Student: An aspartate sits on a helix in the middle of this site, with small hydrophobic residues nearby. The target is 7,8-dihydroneopterin aldolase from Blastochloris: MSGHAGDRLFVTGLTLHAFHGCHAFEAKLGQRFVLDLVLELDLAAAAASDRLEDTASYDAIVEVARDAFCSRRFKLVEAAAGAVADALLAAFERLECVRVTVHKPNAPLEAVFADVGATLVRRRPQS

The starting binder is a nanobody, numbered sequentially rather than by an antibody scheme: QVQLVESGGGLVQAGGSLRLSCAASGSTVSRYTMGWYRQAPGKQREVVATSIRSGVKYYADSVKGRFTISRDNDKNTVDLQMNNLKPEDTADYYCRAIRWDSSGSYNEYWGQGTQVTVSS

The two are predicted to dock like this:
């Protein structure tokens, strides 16, 4: 059981152009996606030390997420979210859990809506 | 514009080692997220190892513990040390450089690849 429940870093509104989706025109033209990231890790050391090496930098978090999200095309936003979550867990050994929300506000639906998307939660397996 | 040239591929027996090198010119590797990718015949290209600008590194599960990505800013190279090679590591290996500009646009550059063959 973790003694640091509630500690987290976040990135909200990371806006990316990508080609995910099941339709051929999505693969050709792409669209705007928005990512929200919540990274659960113990922040006690960083809070005490004020040192960058005791936390995960936002620059690194954004770079990992962008690379994982954009490096290949997925049909499903769930798969794209999984790739981002897996990359973040692989890149930051101190992460215990990550929540990735992928927003697809321009999804090609015959409806008027503000947003659609998926949230995926991945927890580091015990080793 | 960065230009990437891979070298170090070849034939090696299972259990052996190879070191791939990606030489960059036209720009410095320190400005890029650098990666090694591979593509086996009949398969989709897959990421093998990534080194982001901040120094964080991560690997595909299939190579973790066996492969190591490293940068040499003085030589302007990014290397992939491959140990304990297996026949399933047989593929064309590609170096990739990416950079996000201040507008959020992304620039991507690839080398032409180097062949690795692992015989049993």

How do they meet?

Tutor: That aspartate, target D67, forms a salt bridge with binder R96 and a hydrogen bond with binder Y58. In the binder's CDR2, I52 covers target A60, E63 and V64, and R53 pairs with target E63. In CDR3, W100 rests against target R66 and C70. All structures and binding changes here are computed, with no measurement to confirm them.

Student: What do the binder substitutions T33I and I98R do?

Tutor: Predicted affinity is about unchanged. In CDR1, I33 lies against target E63 and D67, where threonine only grazed E63, and R98 adds a salt bridge to D67. These contacts bring no clear benefit, so the starting design remains the current lead.

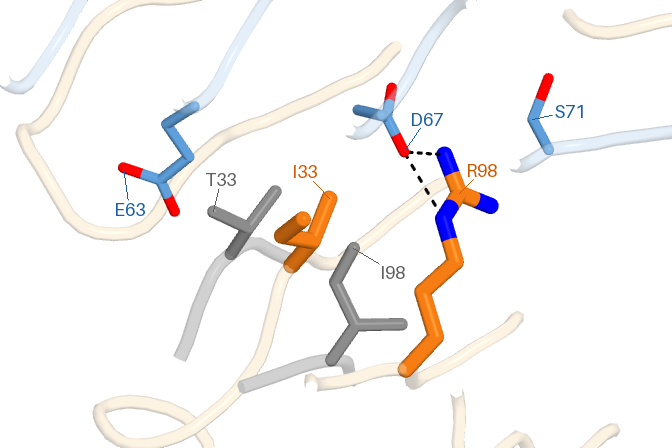
T33I and I98R near target E63, D67 and S71, with old side chains gray, new ones orange and target residues blue. In every panel, a dashed line is a polar contact in that particular model; only those that persist from model to model count as bonds in the text.

Student: And I52F, S54G, R96K and W100Y together?

Tutor: This candidate is much less likely to bind, by the model, and has no reliable placement. It alters the hydrophobic contact at 52, the salt bridge at 96 and the ring at 100, so no single substitution can be blamed.

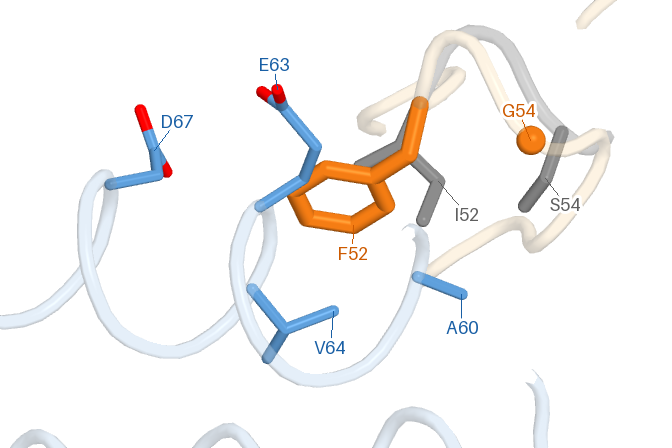
I52F and S54G beside target A60, E63, V64 and D67.

Student: What about T33V with Y58L?

Tutor: Predicted affinity is far lower, and the binding mode is uncertain. Y58 spans target V64, A87, A90 and A91 while hydrogen bonding to D67. Leucine has less reach and no polar group, which may matter, though T33V could contribute.

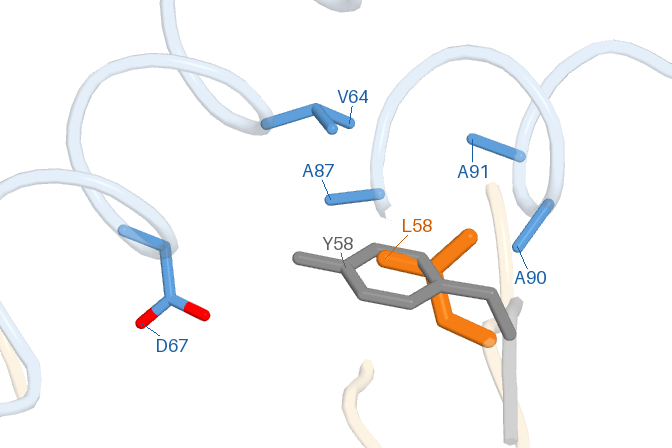
Y58L near target V64, D67, A87, A90 and A91.

Student: I52T alone?

Tutor: The model makes it much less likely to bind and cannot place it confidently. Threonine is smaller and more polar than isoleucine, so it probably covers target A60 and V64 poorly.

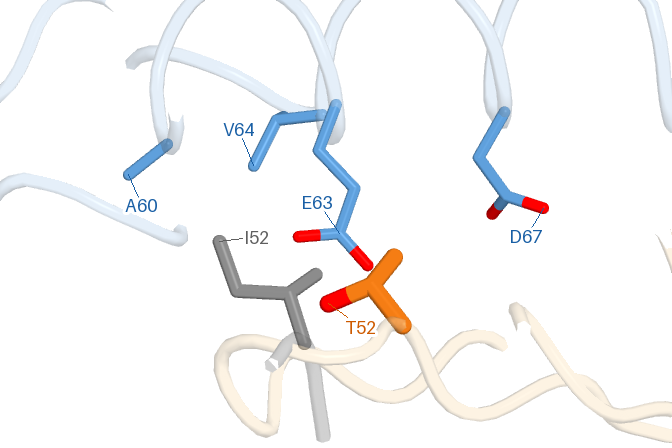
I52T beside target A60, E63, V64 and D67.

Student: How about I52P, R53K, K57I and Y106L?

Tutor: Predicted affinity falls sharply, with no dependable pose. Binder K57 and Y106 hardly reach the target. The likelier causes are proline distorting CDR2 or lysine failing to reproduce R53's hold on target E63, but neither is isolated.

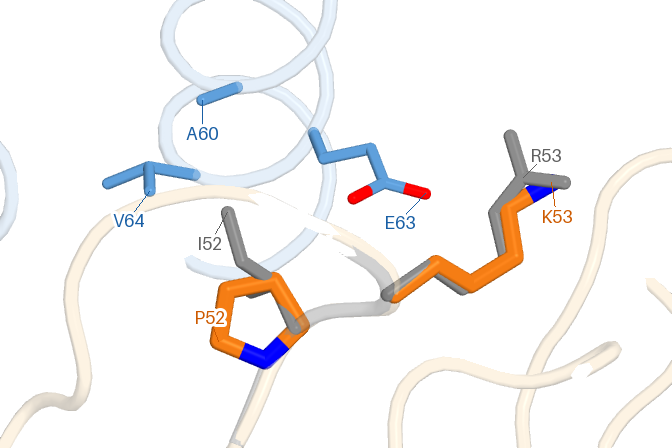
R53K and I52P laid onto the earlier pose, near target A60, E63 and V64.

Student: And I52P with S54G, K57E and Y106I?

Tutor: It is far less likely to bind, by the model, and its position is unresolved. Keeping R53 is not enough. Suspicion falls on the shared I52P, although the other substitutions may also hurt.

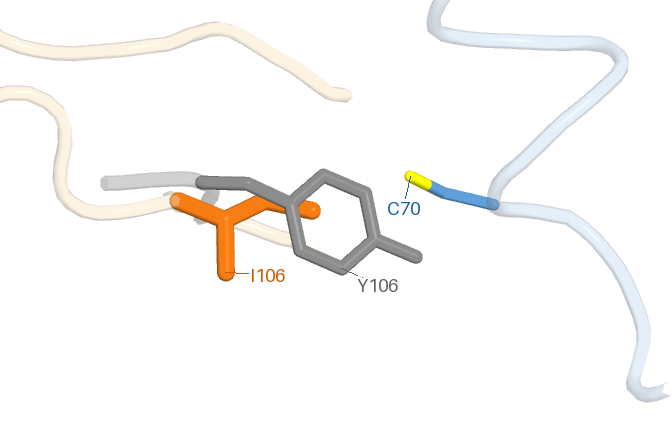
Y106I laid onto the earlier pose, near target C70.

Student: What happens with I98N?

Tutor: Predicted affinity holds about level. Isoleucine leans on target D67, while asparagine only brushes it. Since arginine is also tolerated here, this CDR3 contact seems dispensable.

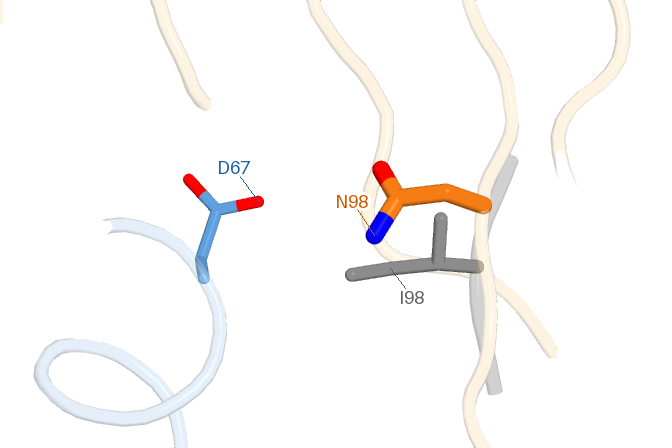
I98N beside target D67.

Student: R96P?

Tutor: Much lower predicted affinity, and no trustworthy pose. Proline removes the side chain that bridges to target D67 and touches S71. It may also disturb the backbone at the base of CDR3, so charge need not be the whole explanation.

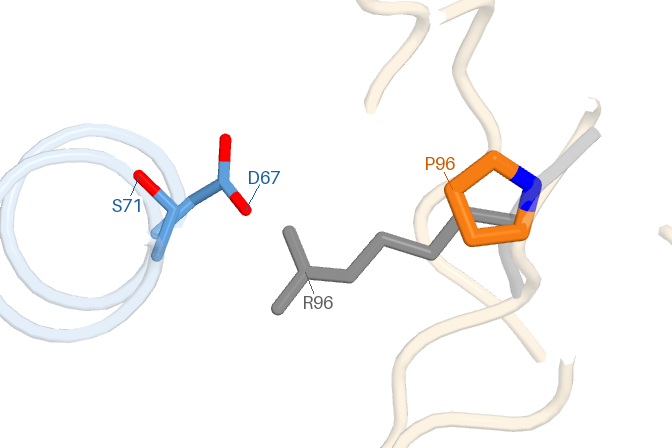
R96P laid onto the earlier pose, near target D67 and S71.

Student: What does T33F do?

Tutor: By the model, binding becomes far less likely, with no settled arrangement. Threonine just reaches target E63, and isoleucine fits alongside I98R, so a phenyl ring is probably too bulky for the gap.

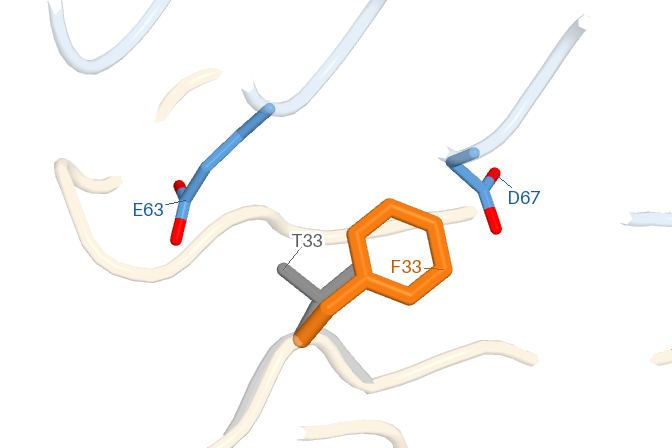
T33F laid onto the earlier pose, near target E63 and D67.

Student: And T33I, R53G, S54D and Y58E?

Tutor: Predicted affinity drops steeply, and the placement is unreliable. The binder gives up R53's salt bridge and Y58's ring while adding carboxylates near target E63 and D67. Repulsion is plausible, but cannot be separated from those losses.

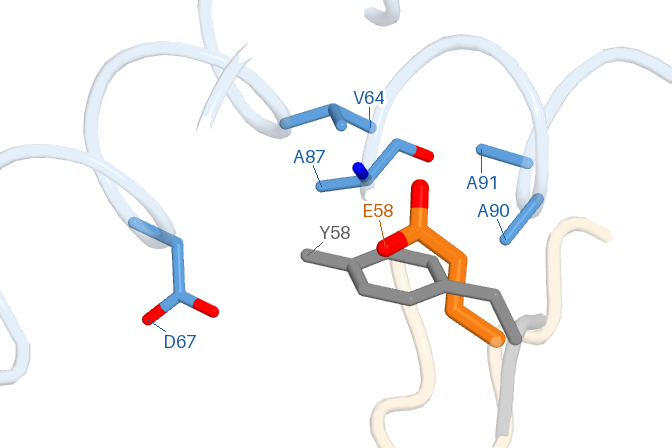
Y58E laid onto the earlier pose, near target V64, D67, A87, A90 and A91.

Student: What about Y58R?

Tutor: This candidate is more likely to bind, by the model, and becomes the current lead. Arginine replaces tyrosine's hydrogen bond to target D67 with a salt bridge and lies against A68 and A87. The pose shifts: binder T50 now hydrogen bonds to D67 and binder V47 meets target S71, while a few contacts go, including R53's backbone bond to E63. The gain may reflect both charge pairing and repositioning.

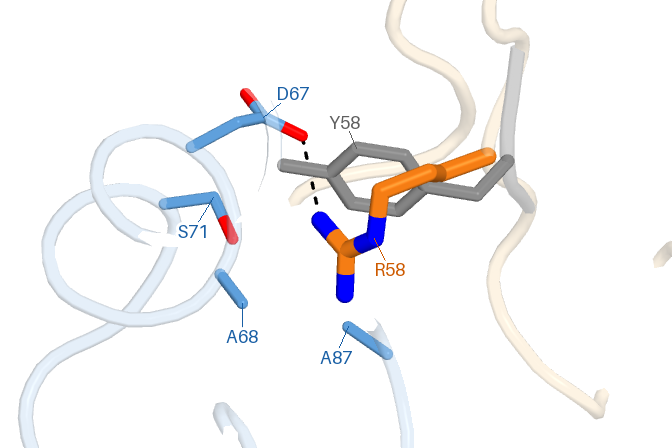
Y58R, with the old binder laid onto the new pose, near target D67, A68, S71 and A87.

Student: Then I52L on that design?

Tutor: Predicted affinity is higher, so L52 is carried forward. Leucine touches the same target residues as isoleucine: E63, V64 and D67. Binder R53 regains its backbone bond to E63 but loses the salt bridge. Leucine's branching may suit the helix better, though the contacts do not establish why.

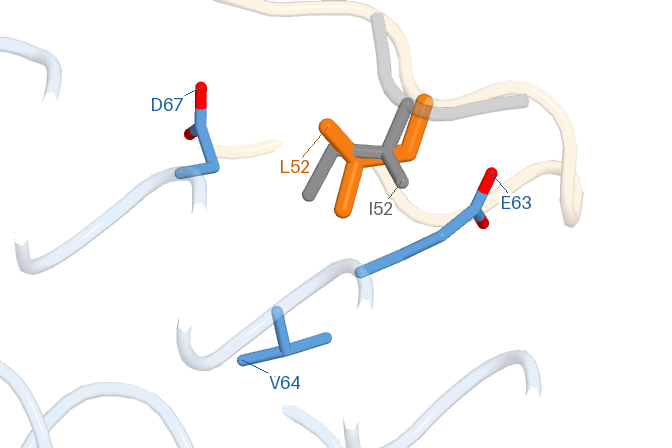
I52L beside target E63, V64 and D67.

Student: V56L with S105Y?

Tutor: The pair raises predicted affinity, and both join the current lead. In CDR3, Y105 rests against target H17, which serine scarcely reached. L56 trades valine's firm contact with target V64 for light touches on A60, V64 and F92. Binder R53 also nears target R66, a like charge. The new ring contact could explain the gain, but neither substitution appears alone.

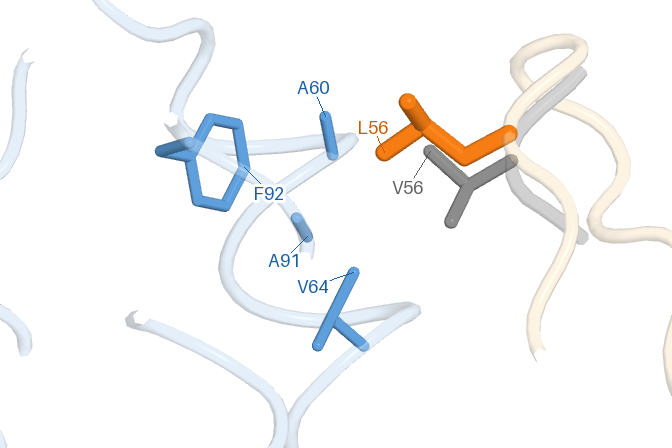
V56L near target A60, V64, A91 and F92.

Student: How do T33S and R58Y fare?

Tutor: The candidate is about as likely to bind, by the model, so the current lead stays. S33 and Y58 both hydrogen bond to target D67, and the ring covers V64, A87 and A91. Binder Q44 gains a bond to target R72. These may offset the lost R58 salt bridge and the reduced contact from binder V47 and T50.

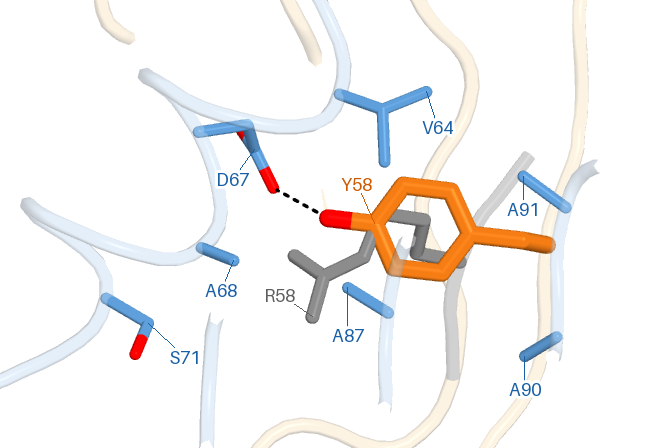
R58Y among target V64, D67, A68, S71, A87, A90 and A91.

Student: And R58Y with W100F, Y106S and E108L?

Tutor: Predicted affinity is higher, and this becomes the current lead. Y58 covers target V64, A87, A90 and A91, while F100 keeps R66 and C70 and adds L16. S106 eases away from target C70, and L108 skims C70 and S71. Binder T33 now hydrogen bonds to target E63, as V47 and T50 lose their contacts. Better hydrophobic fit is plausible, but the credit belongs to the set.

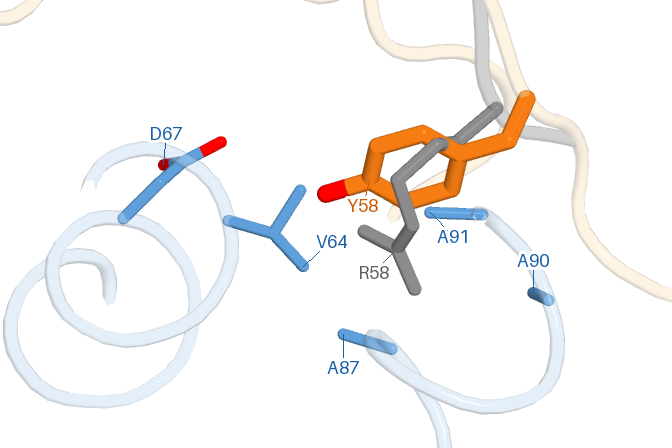
R58Y, with the old binder laid onto the new pose, near target V64, D67, A87, A90 and A91.

Student: What about S54G and Y58W?

Tutor: There is little change in predicted affinity, and neither is kept. Position 54 only grazes target E63 either way. Tryptophan retains target A87, A90 and A91 but loses V64, so the larger ring offers no evident advantage.

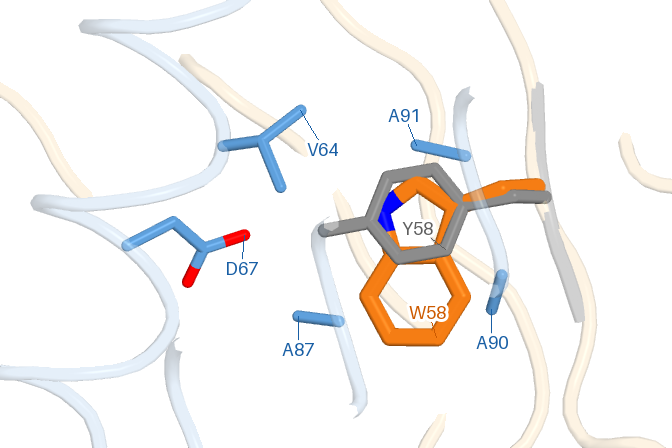
Y58W near target V64, D67, A87, A90 and A91.

Student: Which design is best overall?

Tutor: The one carrying I52L, V56L, W100F, S105Y, Y106S and E108L, with tyrosine back at 58. Its predicted affinity is far higher than the starting design's, and its modelled interface is confident. Its sequence is: QVQLVESGGGLVQAGGSLRLSCAASGSTVSRYTMGWYRQAPGKQREVVATSLRSGLKYYADSVKGRFTISRDNDKNTVDLQMNNLKPEDTADYYCRAIRFDSSGYSNLYWGQGTQVTVSS

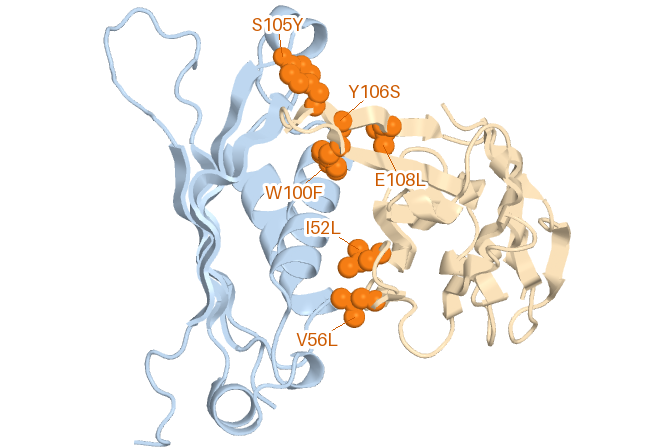
The final complex, with the target pale blue, the binder pale orange and side chains that differ from the start as orange spheres.

Student: So what does this target want from a binder?

Tutor: The predictions favor polar partners for its acidic helix: binder R96 for target D67, and binder T33 and R53's backbone for target E63. Around these, they favor a branched hydrophobic residue at binder 52, preferably leucine, over target A60 and V64. Binder 58 suits either an aromatic ring across target A87, A90 and A91 or an arginine reaching D67.

Binder F100 against target L16, R66 and C70, Y105 against target H17, and L56 against target F92 extend the interface, though their separate contributions are unknown. Position 98 is forgiving.

The predictions argue against threonine at 52, phenylalanine at 33 and proline at 96. Proline or phenylalanine at 52, leucine at 58 and added acids facing the helix also look risky, but appear only alongside other substitutions.